Nanobody substitutions against a bacterial putative N-acetyl-LL-diaminopimelate aminotransferase

The binder, a nanobody, covers a helical surface of this putative aminotransferase, where methionine and leucine side chains lie among glutamines, glutamates and arginines. All structures and outcomes here are computed predictions, untested by experiment.

Target sequence: MHQMMAAFKQRRDMFVAGLNEIPGISCRMPRGAFYAFANIRGTGMDSRACADFFLEQAGVACLSGASFGAAGEGFIRFSYANSLENLQEALERIRTALQKR

Starting binder: QVQLVESGGGLVQAGGSLRLSCAASRSVPGLRIKGWYRQAPGKQRELVADILIRSFILYADSVKGRFTIARDNAKNTAYLQMNSLKPEDTAVYYCNAKIFGRETLDLWGQGTQVTVSS

The predicted pose of the binder on its target:
Amino acid sequence: MHQMMAAFKQRRDMFVAGLNEIPGISCRMPRGAFYAFANIRGTGMDSRACADFFLEQAGVACLSGASFGAAGEGFIRFSYANSLENLQEALERIRTALQKR
Amino acid sequence: QVQLVESGGGLVQAGGSLRLSCAASRSVPGLRIKGWYRQAPGKQRELVADILIRSFILYADSVKGRFTIARDNAKNTAYLQMNSLKPEDTAVYYCNAKIFGRETLDLWGQGTQVTVSS
Repeated sequence: MHQMMAAFKQRRDMFVAGLNEIPGISCRMPRGAFYAFANIRGTGMDSRACADFFLEQAGVACLSGASFGAAGEGFIRFSYANSLENLQEALERIRTALQKR
Repeated sequence: QVQLVESGGGLVQAGGSLRLSCAASRSVPGLRIKGWYRQAPGKQRELVADILIRSFILYADSVKGRFTIARDNAKNTAYLQMNSLKPEDTAVYYCNAKIFGRETLDLWGQGTQVTVSS
């Protein structure tokens, strides 16, 4: 139990910090497990366009916040239930795709 | 072609210090120098330090508190400061980088020998 919680905390902490390092993206520390909600308003895209962009140009599947209603607009839900290596790759692919835009 | 140019290895007495450098030969979009691995004779290559993101660095337990990694993105260079060296740190140290993009590519340096005498 303790090791499993520590591993998820490490993944969460790394992933949230990584999102905040990407220009145009910010993210609050989530209270629950498995998901981070990134504010992507700084990208200049709405959440549906941004989710499509991340899938098509970065190969990262995520969920548009608009799927939760109008209050969710401006956000993207990412899962961080993954290895640190895969999370790093996702973060770097997103950064690179946004830089090329 | 992007190459990783390593420097800073050598022979040092136990308790001494060395600073390794790893420079990419040119800037390439998506290039990230990750850090360092090491391999002692007869052992598997093991992680020493990995800059997963700017604010989140993994160190092998055996080097925590003694080794510090830093990256200068403007120079496409990473540095490994190795303090309080022990004979057990003797190994070939390999710089590793990735080029993230449509297909992620791994890059490895040729390795530099670090030898710590007692």

Numbering runs sequentially along each chain. Each candidate is compared with the parent sequence, the best design so far. Substituted residues are always the binder's, and the partners they touch are the target's.

1. Q: What happens with lysine in place of Arg32 (CDR1), which salt-bridges Glu92, and valine in place of Leu52 (CDR2), which rests against Met14, Leu84 and Gln88? A: The candidate is predicted to bind worse. Lys32 hardly reaches Glu92, and Val52 packs against Met14 alone. Shorter reach at either position may be responsible.

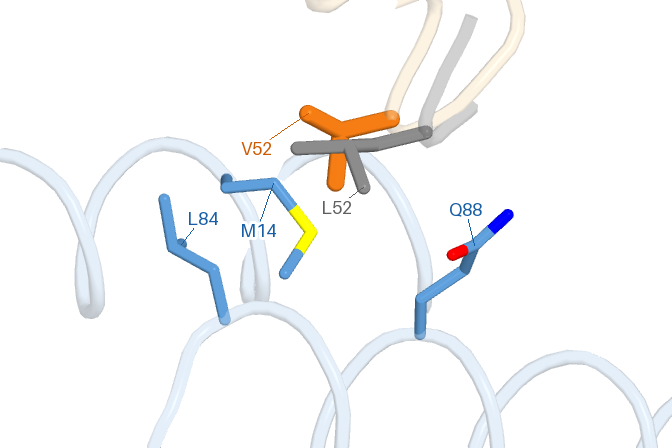
Valine in place of Leu52, with the old side chain gray, the new one orange, and target Met14, Leu84 and Gln88 blue. Only one of the repeated predictions is pictured each time, with dashes for its possible hydrogen bonds; only those that persist from model to model count as bonds in the text.

2. Q: In CDR2, Ile53 touches Met14, Ala17, Gly18 and Glu21, while Phe56 touches Gln10 and Met14. How do threonine and tryptophan fare in their respective places? A: The pair is predicted to be advantageous and is carried forward. Thr53 hydrogen-bonds to Glu21, and the broader Trp56 also reaches Asp13. Either addition could help.

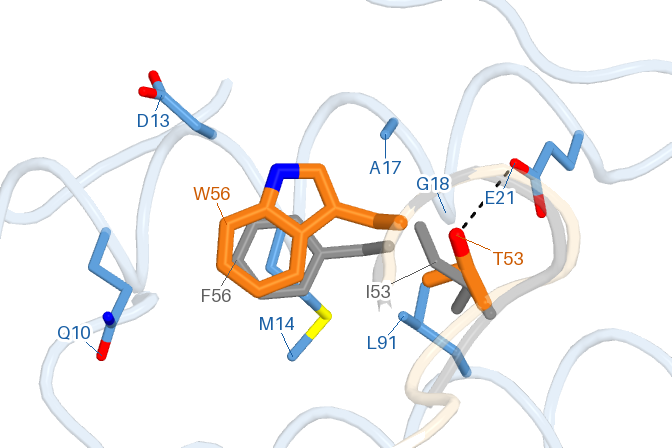
Threonine in place of Ile53 and tryptophan in place of Phe56, near target Asp13, Met14 and Glu21.

3. Q: What about asparagine in place of Ile51 (CDR2), whose backbone hydrogen-bonds to Gln88? A: This is predicted to be damaging. The bond disappears, perhaps because isoleucine helps position the loop from within the binder.

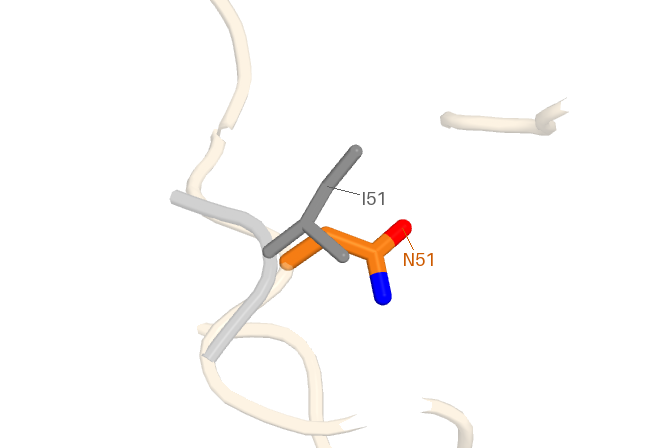
Asparagine in place of Ile51, with no target residue near enough to show.

4. Q: What follows from asparagine in place of both Gly30 (CDR1), which has no steady partner, and Ser55 (CDR2), which hydrogen-bonds to Glu21? A: The candidate is predicted to bind better and becomes the parent sequence. Asn30 grazes Glu92 and Thr96, while Asn55 keeps the bonding and also packs against Glu21. Neither can be credited alone.

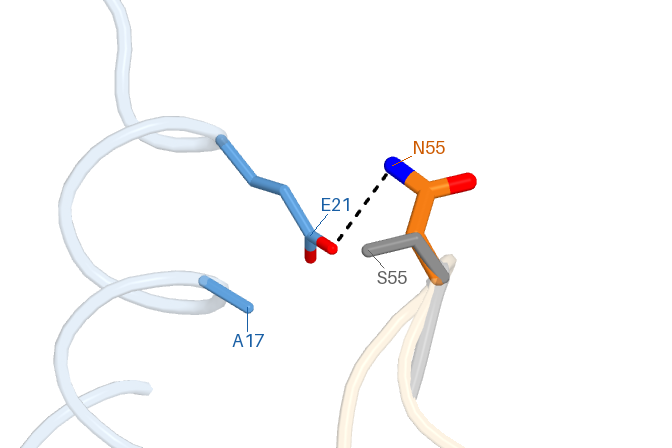
Asparagine in place of Ser55, near target Ala17 and Glu21.

5. Q: Thr53 touches Met14, Gly18 and Glu21, and the backbone of Gly101 (CDR3) bonds to Arg93. What if serine and aspartate take their respective places? A: The pair is predicted to be severely damaging. No reliable binding arrangement emerges, so contacts cannot explain the result.

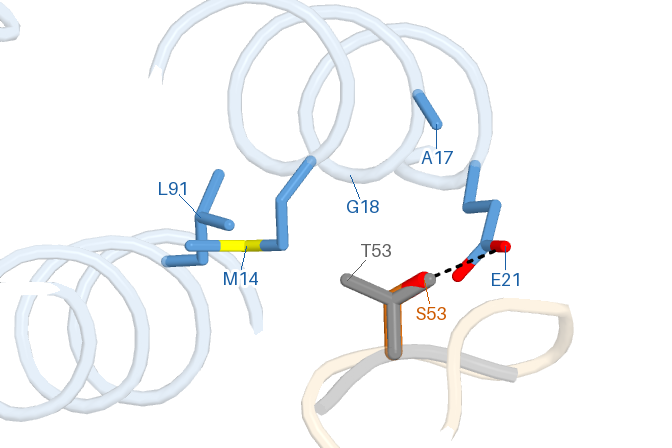
Serine in place of Thr53, near target Met14, Gly18 and Glu21.

6. Q: What comes of arginine in place of Asn30, which grazes Glu92 and Thr96, and tyrosine in place of Phe100 (CDR3), which covers Gln88, Glu89 and Glu92? A: This candidate is predicted to bind far worse. Arg30 meets Thr96 but approaches the target's Lys100, and Tyr100 loses Gln88. Charge repulsion and poorer ring seating may both contribute.

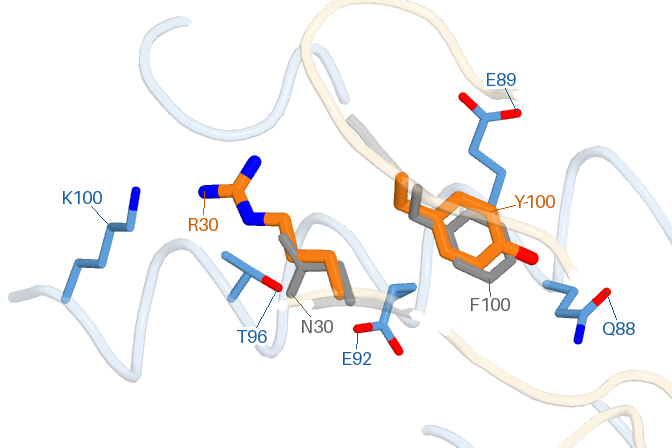
Arginine in place of Asn30 and tyrosine in place of Phe100, near target Gln88, Glu92, Thr96 and Lys100.

7. Q: How does leucine in place of Thr53, a hydrogen-bond partner of Glu21, combine with tyrosine in place of Phe100, which covers Gln88, Glu89 and Glu92? A: Binding is predicted to be far worse, and the binder's placement is uncertain. Leucine lacks threonine's hydroxyl, but either substitution could be at fault.

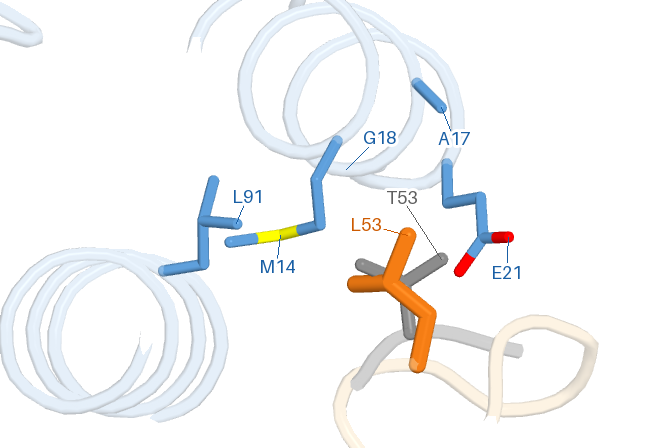
Leucine in place of Thr53, near target Met14, Gly18 and Glu21.

8. Q: What about serine in place of Asn55, which bonds to Glu21, and phenylalanine in place of Trp56, which spans Gln10, Asp13, Met14 and Ala17? A: These reversions are predicted to be tolerated, changing little, and the parent sequence stays. Ser55 still bonds to Glu21, and Phe56 loses only Ala17. The earlier gains may therefore owe more to the binder's Thr53, Asn30 or both.

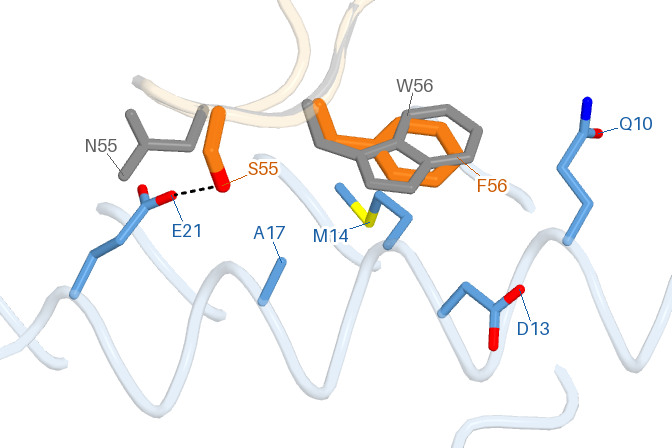
Serine in place of Asn55 and phenylalanine in place of Trp56, near target Gln10, Met14 and Glu21.

9. Q: How does leucine fare in place of Ile51, whose backbone bonds to Gln88? A: It is predicted to be damaging. Like asparagine, it only brushes Gln88, suggesting that isoleucine's shape matters beyond its hydrophobicity.

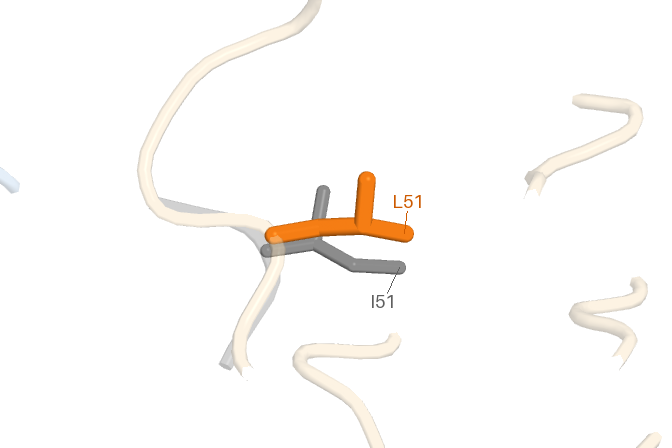
Leucine in place of Ile51, with no target residue near enough to show.

10. Q: What happens with phenylalanine in place of Leu52, which rests against Met14, Leu84 and Gln88? A: The substitution is predicted to be advantageous and is kept. The ring holds those partners and adds Glu85, while the binder's Trp56 reaches Leu84. Fuller packing apparently outweighs losing the binder's Ile51 bond to Gln88 and its Lys98 salt bridge to Glu85.

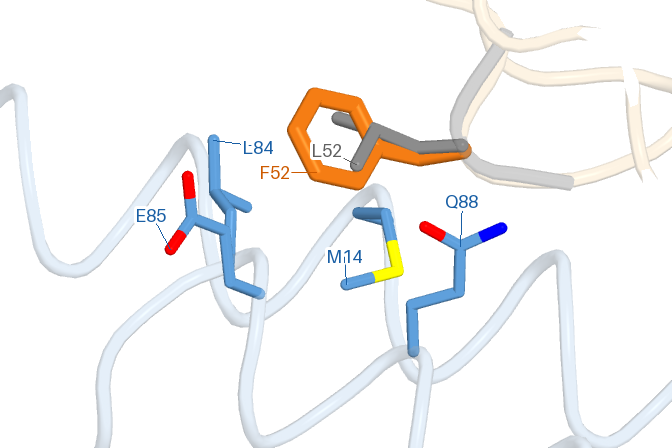
Phenylalanine in place of Leu52, near target Met14, Leu84, Glu85 and Gln88.

11. Q: What about arginine in place of Phe100, which lies across Gln88, Glu89 and Glu92? A: The candidate is predicted to bind worse. Arg100 salt-bridges Glu89 but leaves Gln88 and nears the target's Arg93, and the binder's Thr104 loses its bond to Glu89. These costs probably exceed the new attraction.

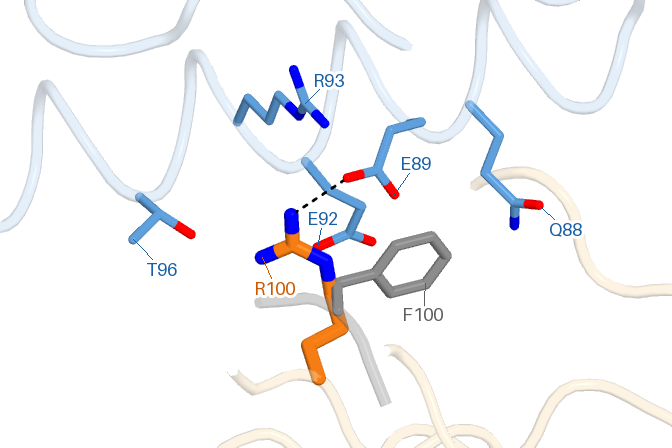
Arginine in place of Phe100, near target Gln88, Glu89, Glu92 and Arg93.

12. Q: What follows from aspartate in place of Arg32, which salt-bridges Glu92 near the target's Arg95? A: It is predicted to be severely damaging. Asp32 sets a negative charge beside Glu92, likely turning attraction into repulsion.

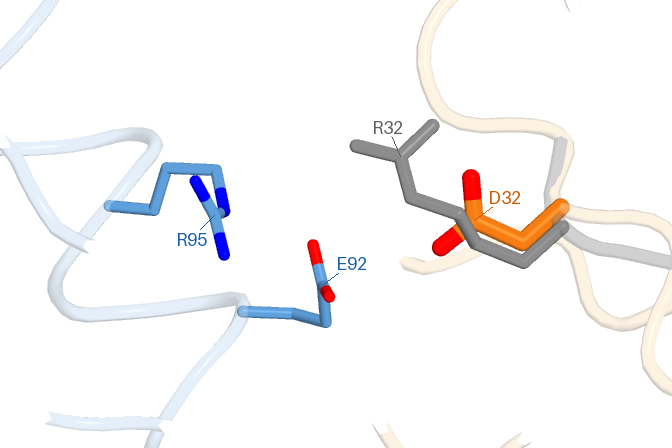
Aspartate in place of Arg32, near target Glu92 and Arg95.

13. Q: Thr53 touches Met14, Gly18 and Glu21, and Trp56 spans Gln10, Asp13, Met14, Ala17 and Leu84. What if tyrosine and serine take their respective places? A: The candidate is predicted to bind far worse, with no dependable model of the complex. Crowding by tyrosine and loss of tryptophan's ring are possible causes.

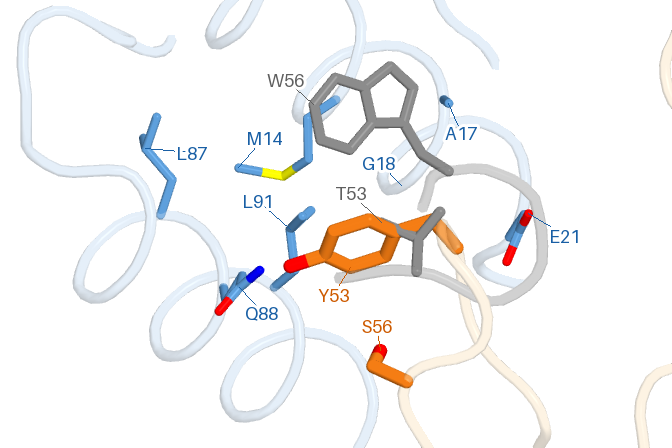
Tyrosine in place of Thr53 and serine in place of Trp56, near target Met14, Gly18, Glu21 and Leu91.

14. Q: How does histidine fare in place of Leu58 (CDR2), which only skims Gln10 and Leu84? A: It is predicted to be severely damaging, leaving the binder's position unresolved. Leucine's faint contacts do not explain so large an effect.

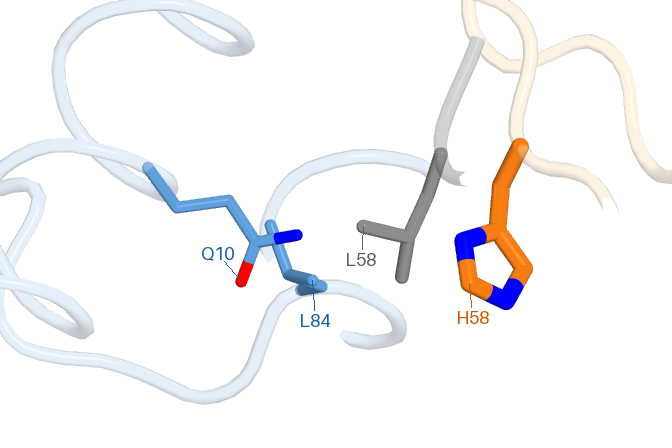
Histidine in place of Leu58, near target Gln10 and Leu84.

15. Q: What comes of aspartate in place of Arg32, which pairs with Glu92, and serine in place of Trp56, which covers the patch around Met14? A: Binding is predicted to be far worse, and no trustworthy arrangement appears. Asp32 is already very costly alone, so serine's share is unclear.

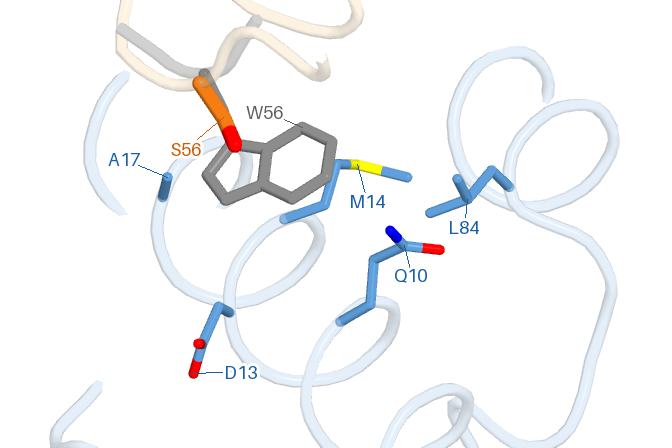
Serine in place of Trp56, overlaid on the parent's pose near target Gln10, Met14 and Leu84.

16. Q: What about phenylalanine in place of Trp56, which reaches from Gln10 to Ala17 and Leu84, and tyrosine in place of Phe100, which covers Gln88, Glu89 and Glu92? A: The pair is predicted to be damaging. Phe56 gives up Ala17 and Leu84, and Tyr100 again loses Gln88. Gains elsewhere, including a salt bridge from the binder's Lys34 to Glu85, seem insufficient.

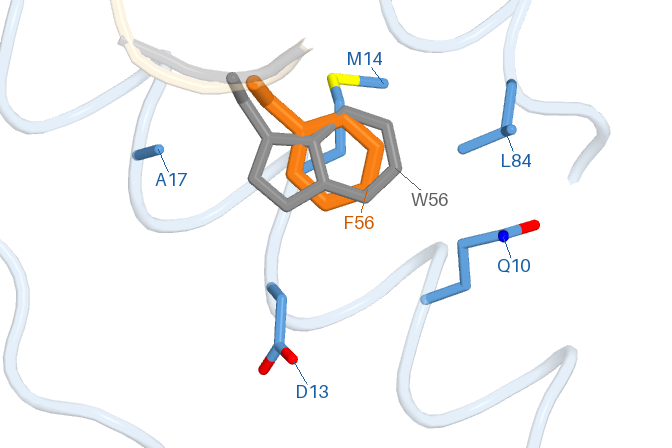
Phenylalanine in place of Trp56, near target Met14, Ala17 and Leu84.

17. Q: What happens with histidine in place of Arg32, which salt-bridges Glu92, and proline in place of Phe52, which touches Met14, Leu84, Glu85 and Gln88? A: The candidate is predicted to bind far worse. His32 offers Glu92 only a hydrogen bond, Pro52 loses Leu84 and Glu85, and the binder's Lys34 releases Gln88. Lost charge pairing and thinner packing probably add up.

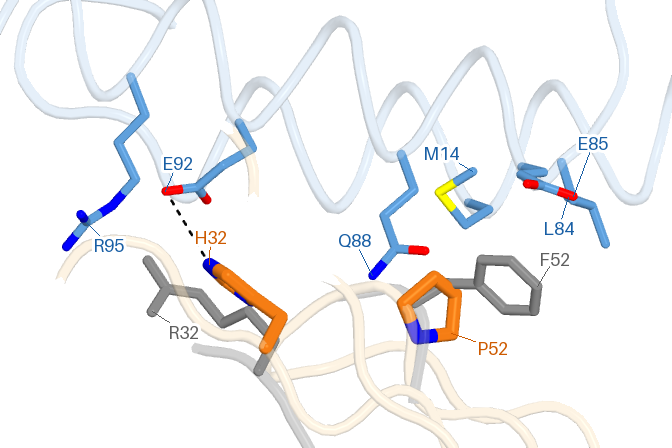
Histidine in place of Arg32 and proline in place of Phe52, near target Met14, Leu84, Gln88 and Glu92.

18. Q: How does tyrosine in place of Phe52, which touches Met14, Leu84, Glu85 and Gln88, combine with valine in place of Leu58, which skims Gln10 and Leu84? A: Together they are predicted to be severely damaging. Tyr52 trades packing against Glu85 for a hydrogen bond, Val58 has no steady partner, and the binder's Lys34 loses its bond to Gln88. The added hydroxyl or the shorter valine may disturb the fit.

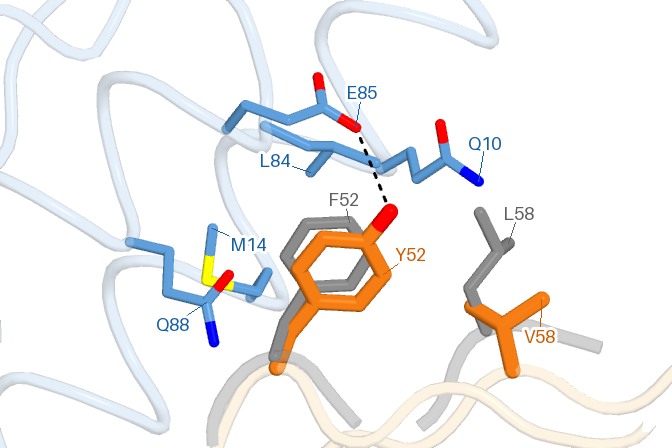
Tyrosine in place of Phe52 and valine in place of Leu58, near target Gln10, Leu84, Glu85 and Gln88.

The best design is candidate 10, which carries Asn30, Phe52, Thr53, Asn55 and Trp56 and is predicted to bind far better than the starting binder.

Final binder: QVQLVESGGGLVQAGGSLRLSCAASRSVPNLRIKGWYRQAPGKQRELVADIFTRNWILYADSVKGRFTIARDNAKNTAYLQMNSLKPEDTAVYYCNAKIFGRETLDLWGQGTQVTVSS

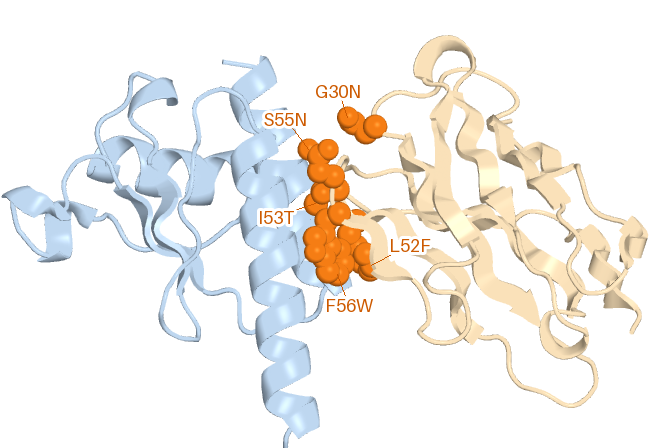
The whole final complex, with the target pale blue, the binder pale orange and the substituted side chains as orange spheres.

The predictions favor a CDR2 that covers the target's Met14 and Leu84 and hydrogen-bonds to its Glu21. In the binder, that means phenylalanine at 52, threonine at 53, asparagine or serine at 55, and an aromatic ring at 56. They also favor Arg32 opposite the target's Glu92, and Phe100 across its Gln88, Glu89 and Glu92.

The substitutions to avoid in the binder are a negative charge at 32, arginine at 100, and replacements for Ile51 or Leu58, which appear to matter despite scant contact. Tyrosine at 52 or 100, smaller residues at 52, and serine, leucine or tyrosine at 53 also look unfavorable, though each appears only alongside another substitution.